The target was a phosphotyrosine protein phosphatase I domain-containing protein from Alteromonadales.

Target sequence: MNILFLCTANIQRSKTAEELFRAANKKHQYKSAGLSSKYVQKANSTLCNEEMLKWADRIYVFEQQHIDRIKEHTGDVYLPKITNLNIPDNYQYFQRELVLLLFEGTSLFH

Starting minibinder sequence: QIVSPEDLRRLRREFRRKPSPNVLATLEQLVEAIAEAKSAEQAIMILKFIKERYGSDLEDLQEVLEELEQ

The predicted pose of the binder on its target:
């Protein structure tokens, strides 16, 4: 499957998820991106575009505001692909708690 | 615990040999995640990540991984 992780800036939550699962489960293709052009530019990370949304079979986001942003730009088309992991913006890159929450919220370890 | 306290100590000792403070800080977080893993599968995934990212000459990691995969 094609798996896309989206958060605001693509530094901590979505970046950790992509790198962790890309190494740990080779059965899928993984990408990550940010939803805020301001924070993505500041971080020099990857901005989400509609081609990524089309490419994905499954989209993971971390907060309701991420869903709202996608809906604002592309309407309801991609909402059926979205799962919200409900992981707040409180964790650093590869922090222990973030890693464990990613395992708990996904079924990507097969 | 999925990984025994003895094996956690082996991993911590092996990882302290890494020269970079940033790498060590990340590895310390990952070892704690292994200690709190709820299944062998979670521990195996973290160990495979460490092996791929930080690679060669991790003999203790490889032994722990092989024990879990049996």
């Amino acid at each position: 499957m094609n798996i896309l992780f989206l958060c605001t800036a693509n530094i901590q939550r979505s970046k950790t998820a992509e790198e962790l699962f890309r190494a740990a489960n080779k059965k899928h293709q993984y990408k990550s991106a940010g939803l805020s052009s301001k924070y993505v530019q500041k971080a020099n990370s990857t901005l989400c575009n509609e081609e990524m949304l089309k490419w994905a079979d499954r989209i993971y986001v971390f907060e309701q505001q991420h869903i709202d942003r996608i809906k604002e730009h592309t309407g309801d088309v991609y909402l059926p692909k979205i799962t919200n992991l409900n992981i707040p913006d409180n964790y650093q890159y590869f922090q222990r708690e973030l890693v464990l929450l990613l395992f708990e919220g996904t079924s990507l370890f097969h | 615990q999925i990984v025994s306290p003895e094996d956690l100590r082996r991993l911590r000792r092996e990882f302290r040999r890494k020269p970079s403070p940033n790498v060590l800080a990340t590895l310390e977080q990952l070892v704690e995640a292994i200690a709190e893993a709820k299944s062998a599968e979670q521990a195996i995934m973290i160990l495979k990540f460490i092996k791929e990212r930080y690679g060669s000459d991790l003999e203790d990691l490889q032994e722990v991984l092989e024990e879990l995969e049996q």

All structures and binding effects described here were predicted by computation rather than measured.

The first variant changed binder Gln29 to Glu and Ile46 to Val. Gln29, in helix 2, rested against target Gln95 and hydrogen-bonded to the Arg96 backbone, while Ile46, in helix 3, touched target Val99 and Phe103. The variant scored below the starting design. Glu29 kept the hydrogen bond and added a salt bridge to target Arg96, but sat near the negative Glu97, and the shorter Val46 no longer reached target Val99. Charge repulsion, looser packing or both may have outweighed the new bridge.

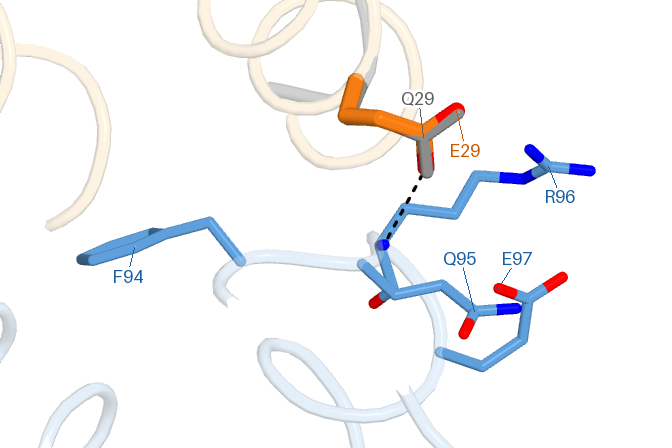
Binder Gln29 (gray) to Glu (orange), with target Phe94, Gln95, Arg96 and Glu97 in blue. These views use one predicted model apiece and draw its polar contacts as dashes; the text follows the consensus of the predictions, so the two can differ.

Next, binder Leu30, a helix 2 residue that only grazed target Phe94 and Val99, became Ala. This variant scored far above the starting design and became the best design so far. Ala30 settled against target Phe94, as did binder Ile46, although contacts elsewhere with target Ala23, Leu100 and Phe109 disappeared. The smaller side chain probably let the helices fit more closely around the aromatic ring.

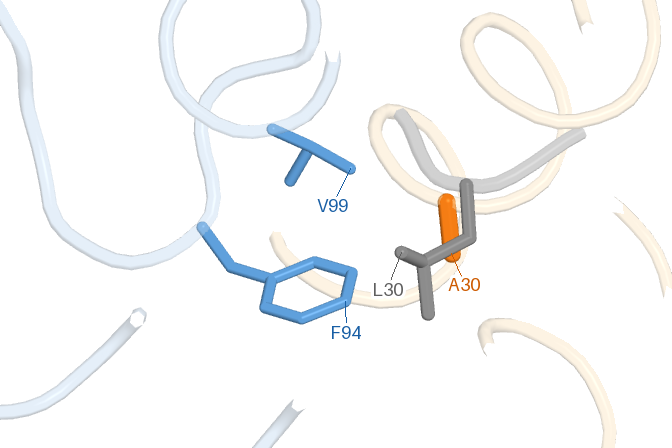
Binder Leu30 to Ala, beside target Phe94 and Val99.

On that background, binder Glu32 to Asp was paired with Ala33 to Val. Both original residues touched target Arg96, and Ala33 also met target Val99. The pair outperformed the best design so far in silico and was carried forward. Those contacts persisted, and Val33 also reached target Phe103. Among other shifts, binder Glu41 met target Leu108, while binder Lys38 lost its salt bridge to target Glu104. Valine may have covered the hydrophobic patch better, but its contribution could not be separated from that of Asp32.

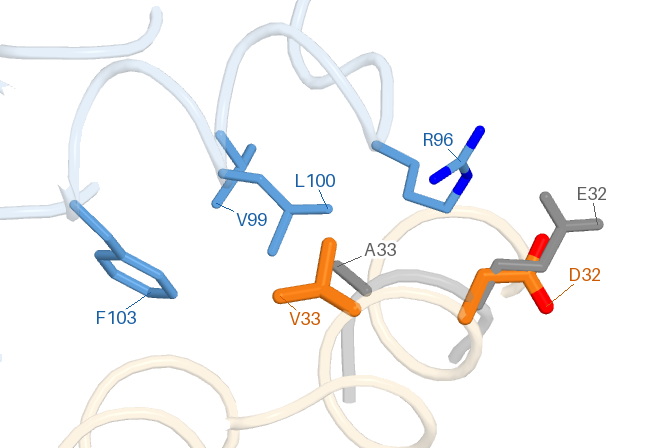
Binder Glu32 to Asp and Ala33 to Val, with target Arg96, Val99, Leu100 and Phe103.

Binder Arg53 to Lys came together with Gln62 to Asp. Arg53, in helix 3, formed a salt bridge with target Glu19, whereas Gln62, in helix 4, had no lasting contact with the target. The variant scored above the best design so far, and both substitutions were kept. Lys53 preserved the bridge and hydrogen-bonded to target Tyr93, as arginine had in the starting design. Its compact charged tip may have served both partners more easily, though an indirect effect of Asp62 remained possible.

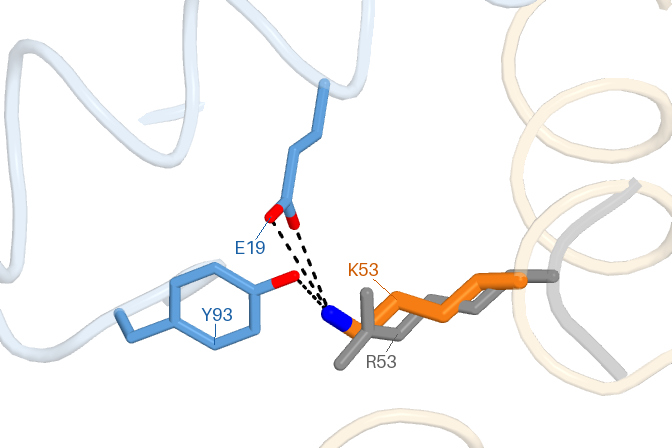
Binder Arg53 to Lys, near target Glu19 and Tyr93.

The following variant returned binder Ala30 to Leu and changed Gln42, in helix 3, to Glu. These residues had lain against target Phe94 and Phe103, respectively. It scored far below the best design so far. Both positions held their partners, and Glu42 also touched target Phe109, but binder Phe49 came away from target Leu20. Given the earlier result at position 30, crowding by leucine was a likely cause, with the new charge perhaps adding to the cost.

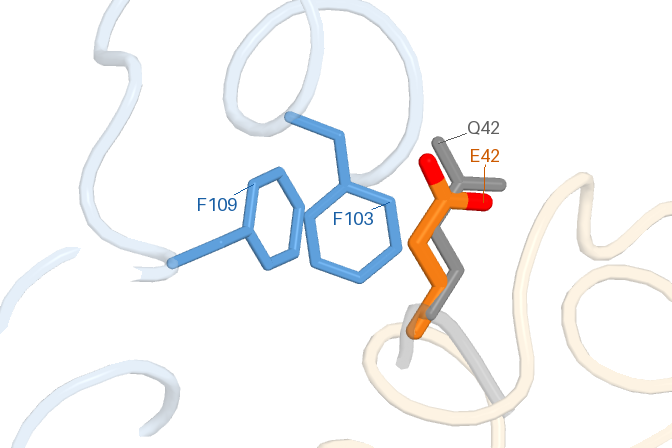
Binder Gln42 to Glu, with target Phe103 and Phe109.

Binder Gln29 to Glu was then tested alone, replacing the amide that lay along target Gln95 and bonded to the Arg96 backbone. The variant underperformed the best design so far in silico. Glu29 retained both interactions, so the contacts did not explain the drop. One possibility is that a carboxylate paid more than a neutral amide for shedding water at this site.

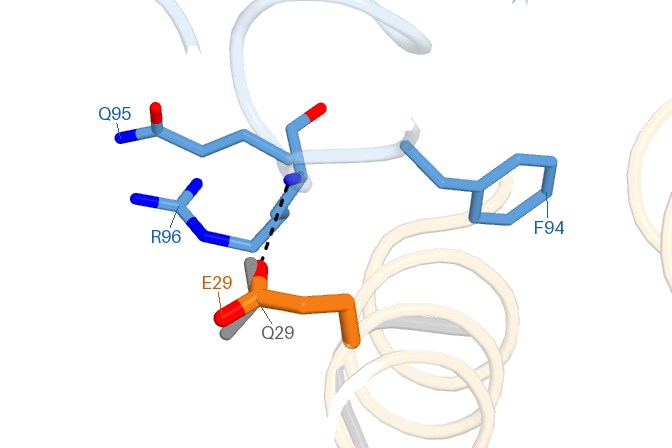
Binder Gln29 to Glu, alongside target Phe94, Gln95 and Arg96.

Another variant changed binder Gln29 to Met, again at the contact with target Gln95 and the Arg96 backbone. It scored far below the best design so far. The complex could not be modelled reliably, leaving no new contacts to interpret. Methionine resembles glutamine in length but lacks its amide, which suggested that hydrogen bonding here helped to position the binder.

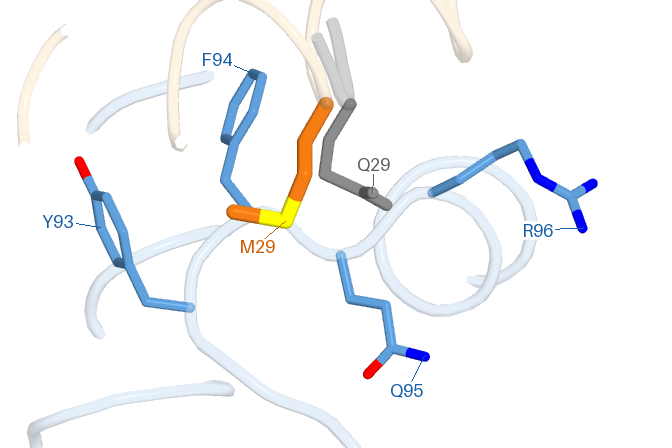
Binder Gln29 to Met, with target Tyr93, Phe94, Gln95 and Arg96.

Binder Gln29 to Glu was also combined with Met45 to Trp. Gln29 engaged target Gln95 and Arg96, while Met45, in helix 3, sat among target Leu20, Phe21, Ala24 and Phe103. In silico, the combination underperformed the best design so far by a wide margin. Both positions kept their partners, and Trp45 added target Ala23, Thr106 and Phe109, plus a hydrogen bond to the Leu20 backbone. Since Glu29 alone had cost less, the bulky indole probably fitted poorly despite touching more of the target.

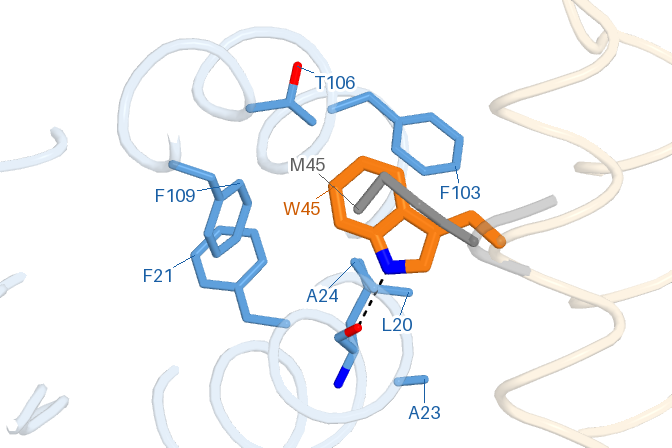
Binder Met45 to Trp, among target Leu20, Phe21, Ala23, Ala24, Phe103, Thr106 and Phe109.

The next substitutions were binder Pro19 to Phe, in a loop, and Ala25 to Lys, in helix 2. Neither original residue touched the target consistently. The variant scored above the best design so far and took its place. The new side chains made no persistent target contacts either, so the interface offered no explanation. A change in the binder's own conformation or charge was conceivable, and neither substitution could be credited alone.

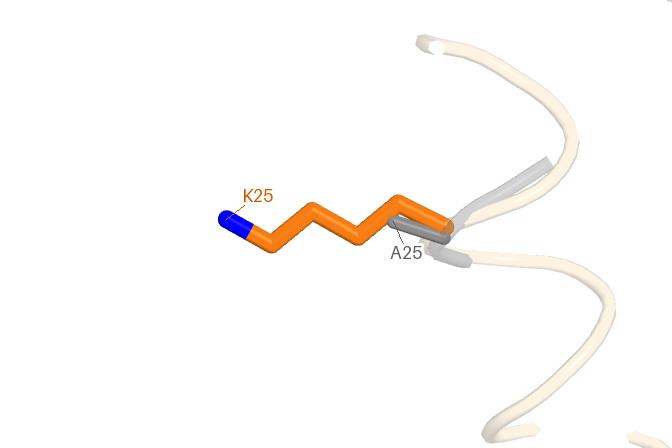
Binder Ala25 to Lys, with no target residue near enough to be shown.

Binder Thr26 to Phe was tried with Glu41 to Thr. Thr26, in helix 2, leaned on target Phe94, and Glu41, in helix 3, only brushed target Phe109 and His110. This pair scored far below the best design so far. The new phenylalanine touched target Tyr93 and Phe94, and Thr41 met target Phe109. However, the hydrogen bond from binder Gln29 moved from the backbone of target Arg96 to that of Phe94, binder Asp32 left target Arg96, and binder Lys53 lost its salt bridge. The large ring may have displaced the binder enough to disturb these interactions.

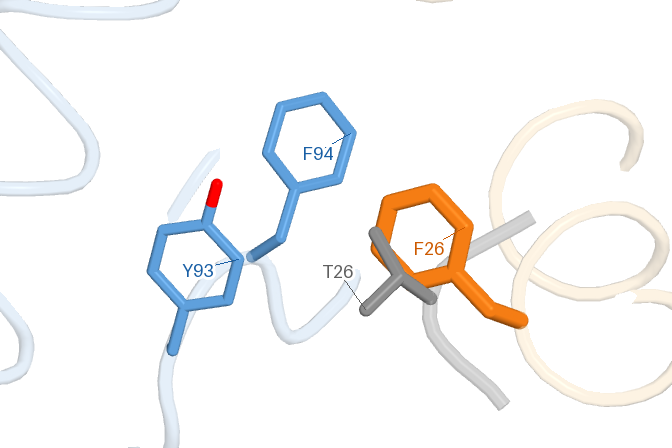
Binder Thr26 to Phe, next to target Tyr93 and Phe94.

Binder Thr26 to Val was then paired with Val33 to Ala. The threonine contacted target Phe94, and Val33 spanned target Arg96, Val99 and Phe103. The variant scored about level with the best design so far and was not adopted. Val26 added target Tyr93, while Ala33 lost target Phe103, and other binder residues picked up target Ala23, Val99 and Leu100. The gains and losses may have roughly cancelled.

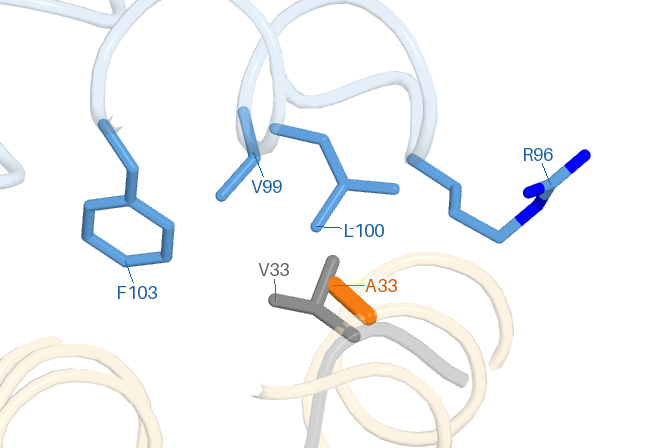
Binder Val33 to Ala, facing target Arg96, Val99, Leu100 and Phe103.

Binder Val33 to Ile and Gln42 to Met altered two residues that both touched target Phe103, with the valine also meeting target Arg96 and Val99. Together they underperformed the best design so far in silico. Met42 stayed on target Phe103, but Ile33 lost that contact despite being larger, and binder Asp32 parted from target Arg96. Isoleucine may have nudged helix 2 out of place, although a cost from Met42 could not be excluded.

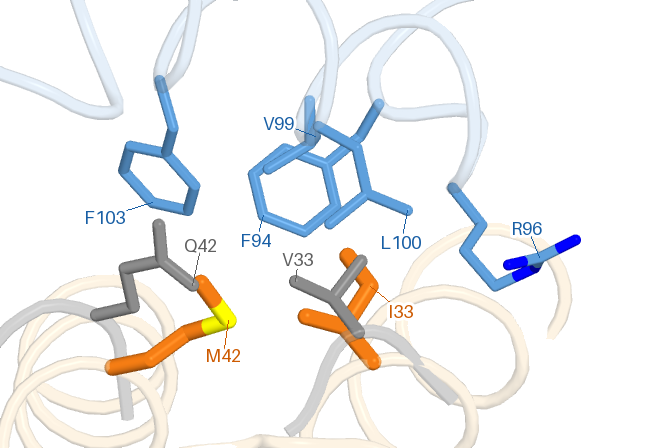
Binder Val33 to Ile and Gln42 to Met, with target Phe94, Arg96, Val99, Leu100 and Phe103.

In helix 2, binder Gln29 to Leu was combined with Asp32 to Tyr. Gln29 lay against target Gln95 and hydrogen-bonded to the backbone of target Arg96, a residue that Asp32 also touched. The variant scored far below the best design so far, and no dependable model of the complex emerged. Like methionine, leucine cannot supply the hydrogen bond at position 29, which was a plausible cause, though the bulk of tyrosine or the loss of negative charge beside the arginine may have contributed.

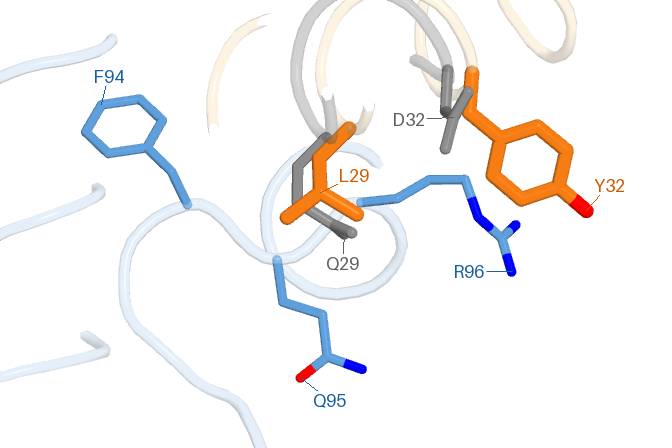
Binder Gln29 to Leu and Asp32 to Tyr, with target Phe94, Gln95 and Arg96.

Binder Val33 to Ala was next tried with Gln42 to Glu. Both original residues contacted target Phe103, and the valine also reached target Arg96 and Val99. The variant scored below the best design so far. Glu42 still touched the ring, Ala33 did not, and other binder residues again picked up target Ala23, Val99 and Leu100. Because Ala33 had been tolerated alongside Val26, the charge beside the hydrophobic patch may have been unfavorable, or Val26 may have offset a cost of alanine.

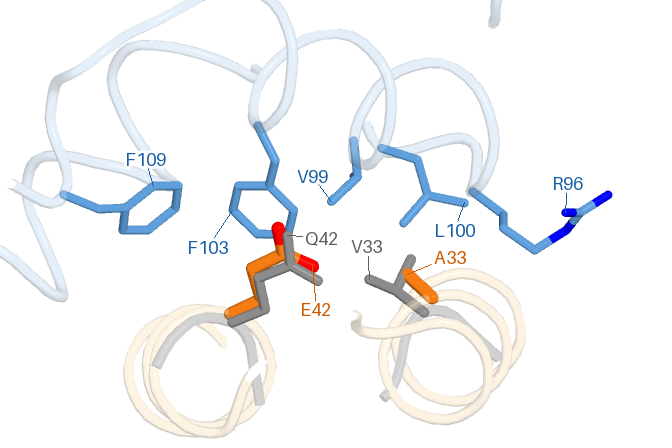
Binder Val33 to Ala and Gln42 to Glu, with target Arg96, Val99, Leu100, Phe103 and Phe109.

Binder Glu41 to His changed a helix 3 residue that only skimmed target Phe109 and His110. The variant scored roughly on a par with the best design so far, and glutamate was retained. His41 made just a glancing contact with target Phe109, suggesting that this position lay too near the rim of the interface for the substitution to matter much.

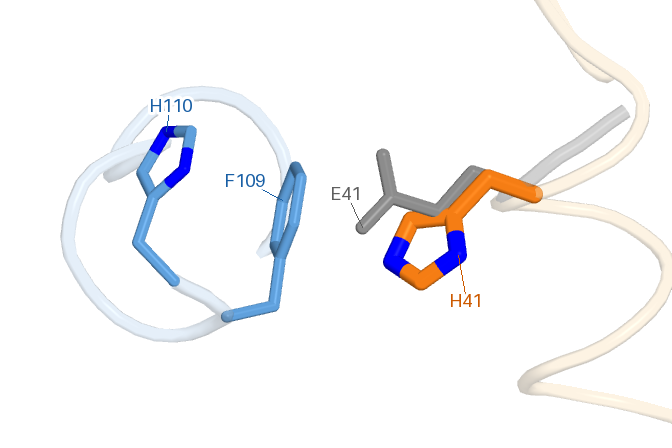
Binder Glu41 to His, near target Phe109 and His110.

Binder Lys48 to Gly replaced another helix 3 residue, one in marginal contact with target Ala23. This variant underperformed the best design so far in silico. Gly48 had the same faint contact, so the interface did not account for the result. Glycine tends to destabilize helices, and it may have loosened the one carrying binder Met45, Phe49 and Lys53.

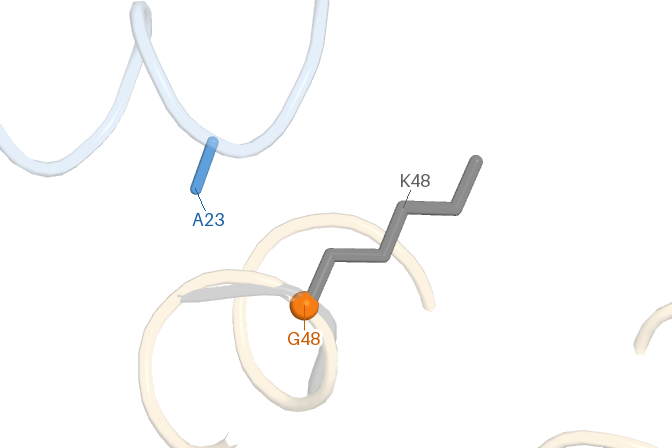
Binder Lys48 to Gly, beside target Ala23.

The best design overall carried Pro19 to Phe, Ala25 to Lys, Leu30 to Ala, Glu32 to Asp, Ala33 to Val, Arg53 to Lys and Gln62 to Asp. It scored far above the starting design, and its interface was predicted with confidence.

Final minibinder sequence: QIVSPEDLRRLRREFRRKFSPNVLKTLEQAVDVIAEAKSAEQAIMILKFIKEKYGSDLEDLDEVLEELEQ

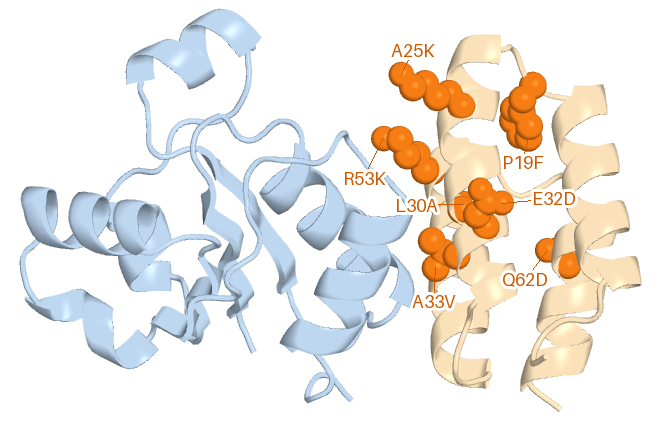
The final complex, with the target in pale blue, the binder in pale orange and the side chains that differ from the start as orange spheres.

Against this target, the predictions favored a close hydrophobic fit bordered by polar anchors. On binder helix 2, that meant a small alanine at position 30 and a modest side chain at 26 against target Phe94, with valine at 33 reaching target Val99 and Phe103. On helix 3, Met45, Ile46 and Phe49 covered the surface formed by target Leu20, Phe21, Ala24, Phe94 and Phe103, with neutral binder Gln42 alongside. The anchors were binder Gln29, hydrogen-bonded to the backbone of target Arg96, acidic binder residues at 32 and 36 beside that arginine, binder Glu52 paired with target Lys26, and binder Lys53 meeting target Glu19 and Tyr93. The predictions disfavored acidic or hydrophobic replacements at binder position 29, leucine at 30 and glycine at 48. Large aromatic rings at 26 and 45 and a negative charge at 42 also looked best avoided, although each was tested only together with another substitution.